# Fitting a minibinder to a Myb/SANT-like protein

The surface this binder covers has two parts. One is the target's N-terminal loop and the helix that follows it, and the other is a helical stretch near its C-terminus. Both mix charged and hydrophobic side chains. The target is a Myb/SANT-like domain-containing protein from Asteroideae, possibly a single domain of it, and the binder has 76 residues in three helices.

Target sequence: MKNKYDSMRKEYNLWKSLKNGETGLGWNESTKQLNCSDEWWKRKIQENPKVLAIQNNQPSIQLQEEWDQLFGEM

Starting binder: MSADTRRTLRRSVAIKRKAKRAARELGGNKALLRKELKFVRKDWLDVLKEDYDEDSPTYKKIAKEFDNFLDKLINQ

Structure prediction before any mutation:
Amino acid sequence: MKNKYDSMRKEYNLWKSLKNGETGLGWNESTKQLNCSDEWWKRKIQENPKVLAIQNNQPSIQLQEEWDQLFGEM
Amino acid sequence: MSADTRRTLRRSVAIKRKAKRAARELGGNKALLRKELKFVRKDWLDVLKEDYDEDSPTYKKIAKEFDNFLDKLINQ
């Protein structure tokens, strides 16, 4: 897909929006999942349906670190 | 995320890290830092050319964003 940079930025921004204002969200690298309830996810998906794709394929800690380095200082 | 996109991500991160390392090591010599960052800028543009036409608005926008980042490193 041509637009790889824009696509990565959109995914990063959506991921960060999930964590924005949420202190203490835990991460389980064994399962590659945020430690969040089904009700939390349901609410986020109701707010933005694109979040379903993130729930189904959450980023590894390595990807989270790489995204932060690329986009987080801008 | 596809393997191709992950490879681009890692290349982009490495280039950004190279810029930051240059600023850390050469910050006392702005002329030398600017010279080194020209090479880093070329590396960044080479990655962008794989996805975007050089004449496209998207290419120009992303290139400008990186130029602003390099300016901040020079002026810190």
């Amino acid at each position: 897909m041509k637009n790889k940079y824009d696509s990565m930025r959109k995914e990063y921004n959506l991921w960060k929006s999930l964590k924005n204002g949420e202190t203490g969200l835990g991460w389980n690298e064994s399962t590659k999942q945020l430690n969040c309830s089904d009700e939390w996810w349901k609410r986020k998906i109701q707010e933005n349906p694109k979040v379903l794709a993130i729930q189904n394929n959450q980023p590894s800690i390595q990807l989270q670190e790489e995204w932060d380095q690329l986009f987080g200082e801008m | 995320m596809s393997a191709d996109t992950r490879r681009t991500l890692r290349r982009s991160v490495a280039i950004k890290r190279k810029a930051k390392r240059a600023a850390r090591e050469l910050g006392g010599n702005k002329a030398l830092l600017r010279k080194e960052l020209k090479f880093v800028r070329k590396d960044w543009l080479d990655v962008l050319k794989e996805d975007y036409d050089e004449d496209s608005p998207t290419y120009k926008k992303i290139a400008k964003e990186f130029d602003n980042f390099l300016d901040k490193l020079i002026n810190q």

All structures and outcomes here are computed rather than measured, so real binding may differ. Each step mutates the working design, the best binder so far, and is judged against it.

## Contacts along the two target helices

Problem: Binder Lys16 hydrogen-bonds to the backbone of target Gln69 and Leu70 and rests against Leu70 and Met74. Binder Tyr52 lies against target Asn3 and Tyr5 and bonds to the backbone of Tyr5 and Asp6. What is the call on K16T with Y52Q: keep, cut or indifferent?

Solution: Cut; predicted binding worsens. Thr16 only grazes target Gln69 and Leu70, and Gln52 holds just a hydrogen bond to target Asn3. Both smaller side chains give up packing and backbone bonds, so either could be responsible.

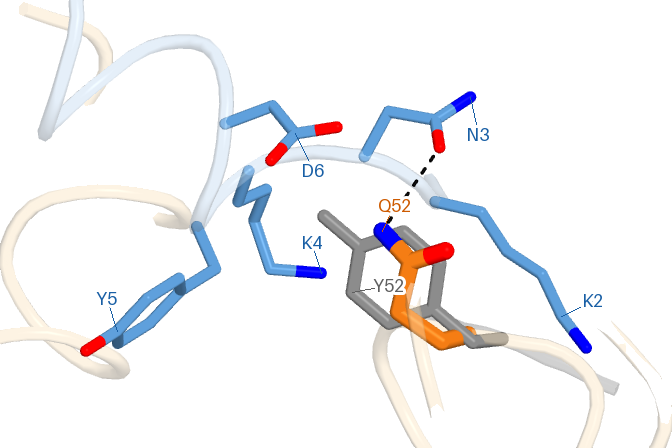
Y52Q beside target Lys2 through Asp6, with the old side chain gray, the new one orange and target residues blue. Here and below, any dashes link polar atoms that lie close in one sampled model; the discussion ignores those that don't recur across predictions.

Problem: In the binder's first helix, Arg6 touches target Leu63 and forms a salt bridge with Glu66, while Leu9 nestles among target Met8, Glu66, Trp67 and Leu70. Is a colleague right that R6K with L9E would bind more poorly?

Solution: Yes, predicted binding is far worse. The binder can no longer be placed reliably on the target. A charge in Leu9's oily surroundings is a plausible cause, though this step cannot separate the mutations.

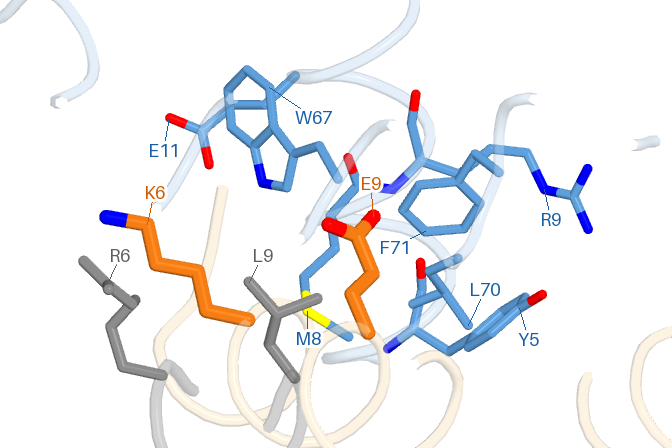
L9E and R6K, laid onto the earlier design's pose, with target Tyr5, Met8, Trp67 and Leu70 among the residues drawn.

Problem: Ile62, in the binder's third helix, leans on target Tyr5. Should we worry that I62D might wreck binding?

Solution: Yes, binding is predicted to worsen. Asp62 still meets Tyr5 and even gains a salt bridge with target Arg9. That pairing probably fails to repay the cost of pulling a carboxylate out of water to sit against an aromatic ring.

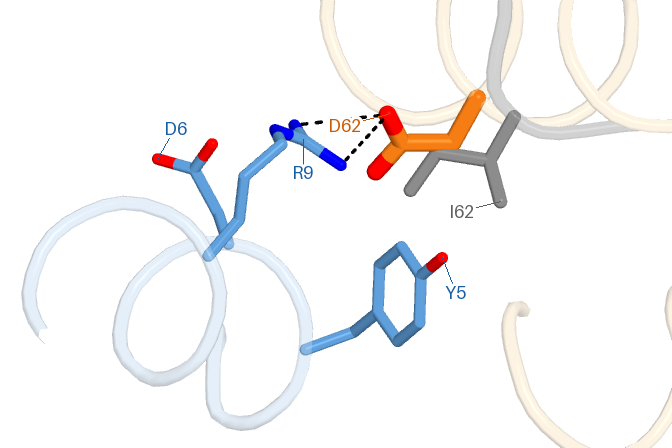
I62D with target Tyr5, Asp6 and Arg9.

## Around the target's Lys4

Problem: Binder Asp4 and Asp51, in the first and second helices, both form salt bridges with target Lys4. Asp51 also bonds to its backbone and touches target Lys2. Is D4M with D51S expected to keep, gain or lose binding?

Solution: It is likely to lose a great deal. Met4 lies against Lys4, but Ser51 only skims the target, and binder Thr5 and Thr8 lose their hold on Lys4. Leaving this lysine without either acidic partner may explain the drop.

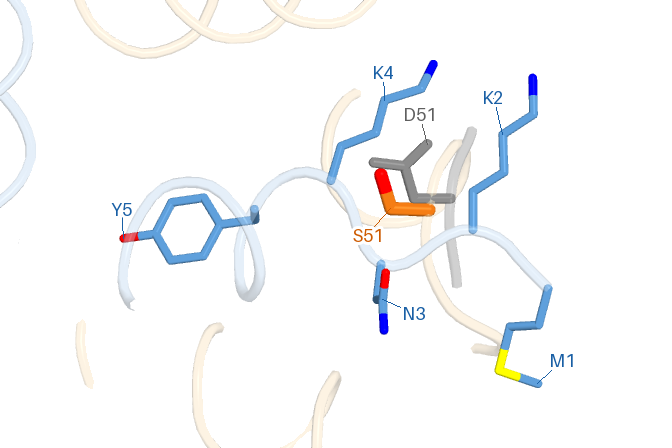
D51S beside target Met1 through Tyr5.

Problem: Binder Arg10, in the first helix, only brushes target Glu66, while Asp51 grips target Lys4. Keep, cut or indifferent on R10Y with D51Q?

Solution: Cut; modelled binding worsens. Tyr10 finds no lasting contact. Gln51 keeps the bond to Lys4's backbone but, being neutral, loses the salt bridge. The missing charge may matter, although the first helix also loses some packing and R10Y could share the blame.

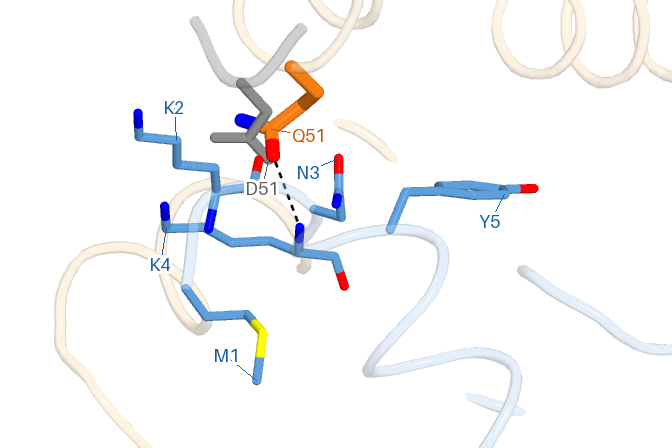
D51Q beside target Met1 through Tyr5.

## The hydrophobic patch and its charged neighbours

Problem: Binder Leu9 contacts both target helices, at Met8 on one and Glu66, Trp67 and Leu70 on the other. Is it true, as a colleague thinks, that L9E alone binds more poorly than the working design?

Solution: Yes, the predicted loss is large. Again no trustworthy bound arrangement emerges, so L9E can do this damage without R6K. Glutamate probably suffers both from burial among hydrophobic groups and from repulsion by Glu66.

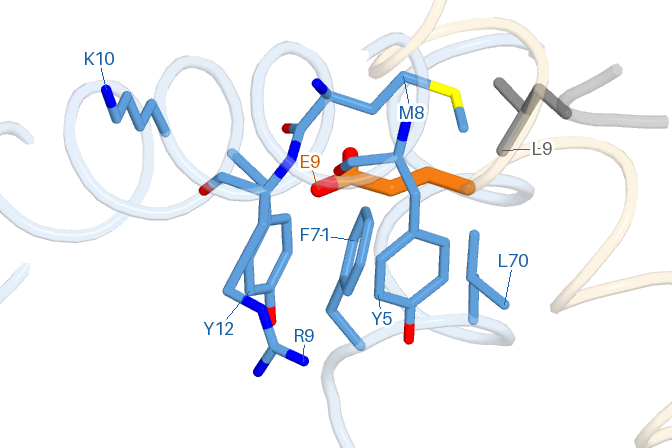
L9E, laid onto the earlier design's pose, with target residues including Tyr5, Met8, Leu70 and Phe71.

Problem: Lys61, in the binder's third helix, has no consistent partner on the target. Is there reason to fear K61R?

Solution: No, it is predicted to enhance binding, and it enters the working design. Arg61 forms a salt bridge with target Asp6, despite lying near the positive target Arg9. Arginine's longer reach and broad charged tip probably make the pairing easier. Elsewhere, binder Met1, Tyr52 and Phe69 gain contacts with target Met8, Asn3 and Met74, respectively.

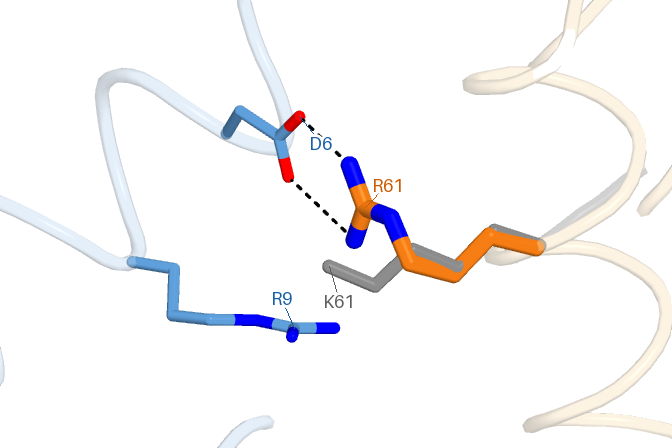
K61R with target Asp6 and Arg9.

Problem: Binder Asp51 pairs with target Lys4, and Glu65, in the binder's third helix, pairs with target Arg9. Should D51Q with E65K keep, gain or lose binding?

Solution: It is expected to lose heavily. Gln51 retains backbone bonding without the salt bridge, and Lys65 puts a positive charge beside Arg9. Binder Arg61 also lets go of target Asp6. Disrupted charge pairing across this face is the likely cause, though neither mutation is tested alone.

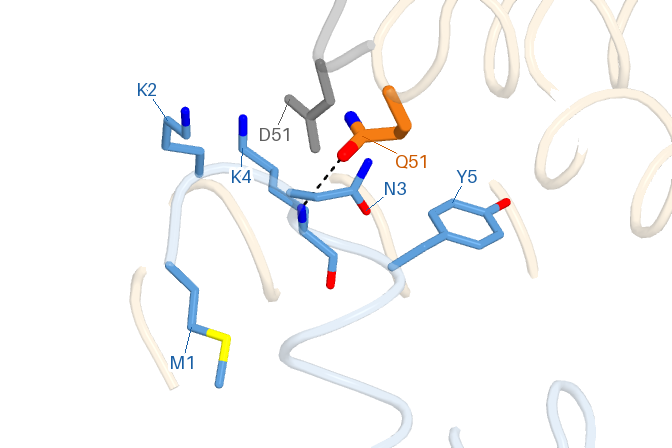
D51Q with target Met1 through Tyr5.

Problem: In the working design's current model, binder Asp4 only grazes target Lys4. What is the verdict on D4S: keep, cut or indifferent?

Solution: Indifferent; predicted binding is flat, and Asp4 stays. Ser4 touches Lys4 just as lightly, so there seems to be little to lose here.

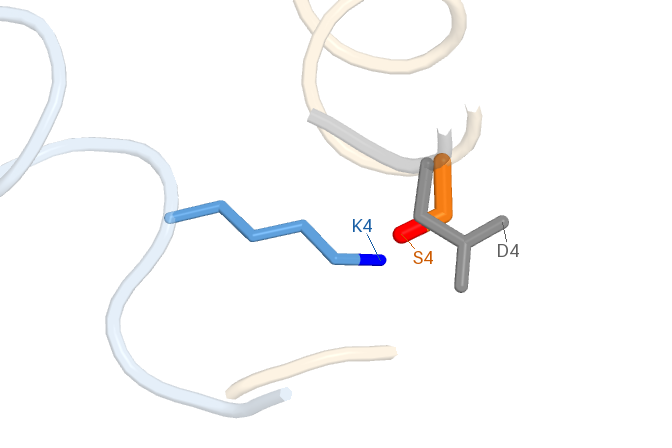
D4S with target Lys4.

Problem: Ser12, in the binder's first helix, sits against target Leu70, and Phe69, in its third, against target Met74. A colleague expects S12L with F69W to bind more poorly. Is that so?

Solution: No, it is predicted to bind more strongly, and both mutations join K61R in the working design. Leu12 reaches target Tyr5 as well as Leu70, while Trp69 keeps the Met74 contact. The larger side chains plausibly bury more hydrophobic surface, but the credit belongs to the pair.

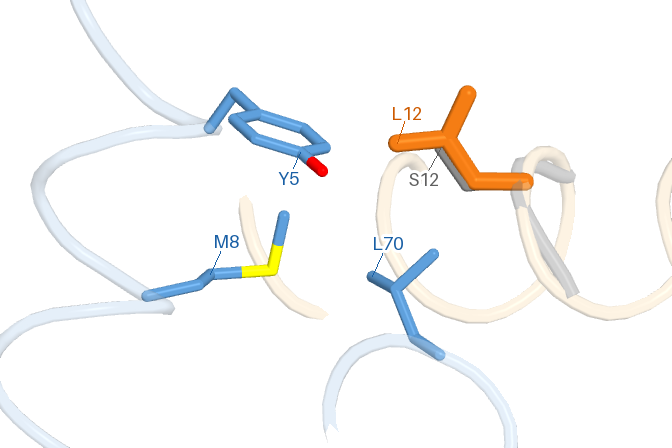
S12L with target Tyr5, Met8 and Leu70.

## The rim of the interface and beyond

Problem: In the updated working design, binder Asp4 again forms a salt bridge with target Lys4. Should we worry about D4S now?

Solution: No, it seems to leave modelled binding alone, and is not adopted. Ser4 gives up the bridge and makes only glancing contact. Binder Asp51 may be partner enough for Lys4.

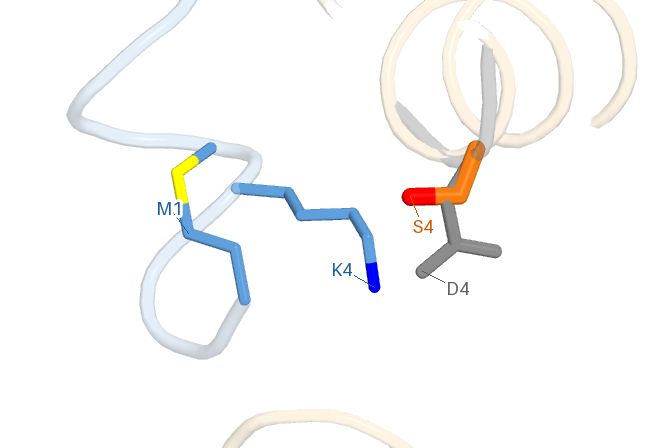
D4S with target Met1 and Lys4.

Problem: Thr58, in the binder's third helix, just reaches target Asp6. Would T58S keep, gain or lose binding?

Solution: It is expected to keep it, and Thr58 stays. Ser58 skims Asp6 in the same way, while binder Tyr52 rearranges its hydrogen bonds. Threonine's extra methyl group apparently adds little.

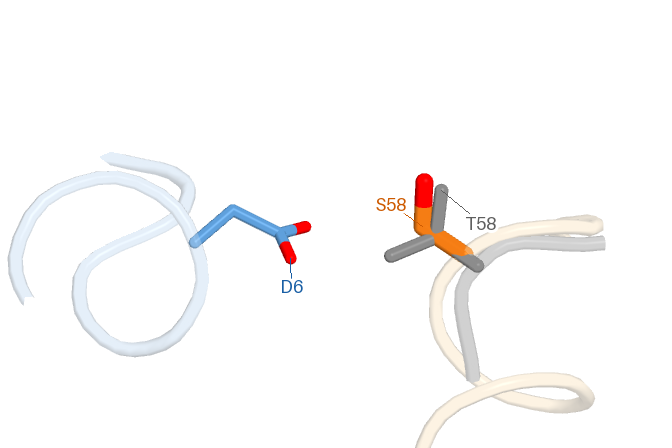
T58S with target Asp6.

Problem: Lys38, in the binder's second helix, makes no lasting target contact. Keep, cut or indifferent on K38R?

Solution: Indifferent; computed binding is about level, so Lys38 remains. Arg38 finds no partner either. The same swap probably helps at position 61 because a target acid lies within reach there.

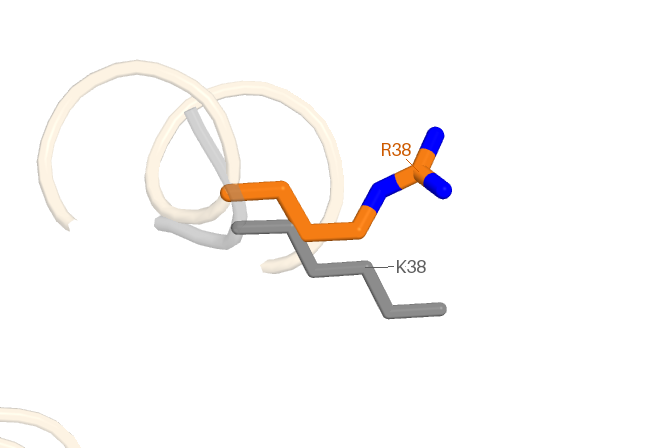
K38R, with no target residue close enough to draw.

Problem: Neither Tyr59 nor Lys72, both in the binder's third helix, consistently touches the target. Is a colleague right to think Y59F with K72A binds more poorly?

Solution: No, predicted binding is comparable, and the working design stands. Phe59 stays clear of the target, and Ala72 merely brushes target Met74. Binder Leu48 gains contact with target Tyr5 and binder Lys16 loses a bond to target Gln69's backbone, with no evident net effect.

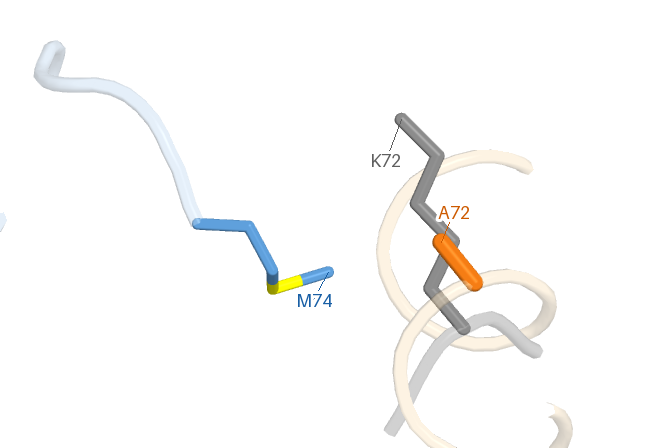
K72A with target Met74.

Problem: Binder Asp55 lies in the loop between the second and third helices, without a regular target partner. Might D55S wreck binding?

Solution: No, the prediction hardly moves, and Asp55 is retained. Ser55 does not engage the target either, which probably explains why the charge is dispensable.

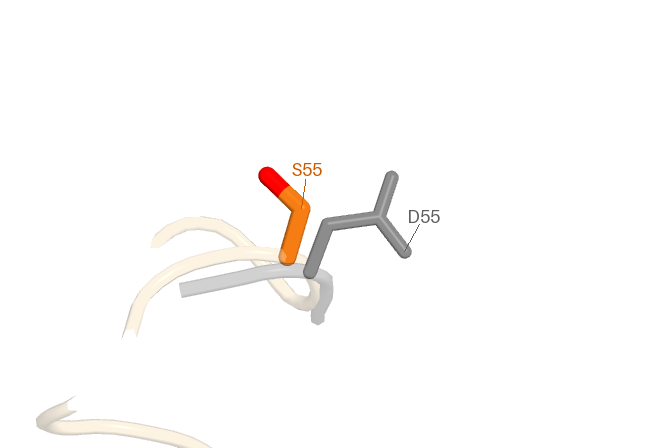
D55S, with no target residue near enough to show.

Problem: Binder Asp4 pairs with target Lys4, while binder Lys38 has no stable contact. Are D4S and K38R together expected to keep, gain or lose binding?

Solution: They are predicted to keep it, as each does alone, and neither is carried forward. Ser4 only grazes Lys4 and Arg38 remains unpartnered, suggesting that the interface depends little on either position.

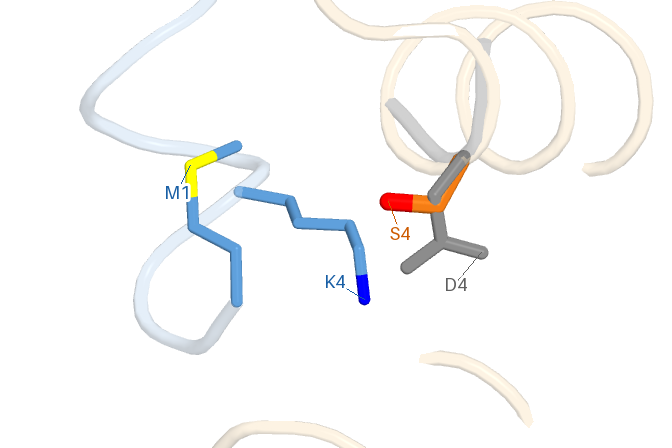
D4S beside target Met1 and Lys4.

## The whole interface

The best design carries S12L, K61R and F69W. It is predicted to bind far better than the starting binder, with a confidently modelled interface.

Final binder: MSADTRRTLRRLVAIKRKAKRAARELGGNKALLRKELKFVRKDWLDVLKEDYDEDSPTYKRIAKEFDNWLDKLINQ

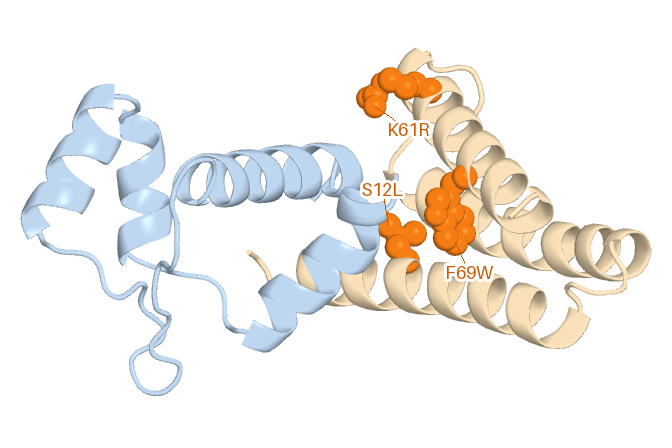
The final complex, with the target pale blue, the binder pale orange and the side chains changed by S12L, K61R and F69W as orange spheres.

The predictions favor hydrophobic cover for target Tyr5, Met8, Trp67 and Leu70. Binder Leu9 and Ile62 have the most direct support, since an acid at either position lowers predicted binding, drastically so at 9. Leu12 and Trp69 are favored as a pair, with Trp69 covering target Met74. Binder Trp44 also lies against target Tyr5 and Leu70, but is untested.

Around that patch, the predictions favor complementary charges: binder Asp51 for target Lys4, Arg61 for target Asp6 and Glu65 for target Arg9. They also favor keeping binder Lys16 and Tyr52, whose long side chains combine packing with bonds to the target's backbone. Of these, only Arg61 is supported by a single mutation. Binder positions 4, 38, 55, 58, 59 and 72 tolerate the substitutions tried.

The changes to avoid, by these predictions, are putting acids against the hydrophobic patch, even where they gain a salt bridge, and stripping target Lys4 and Arg9 of their acidic partners.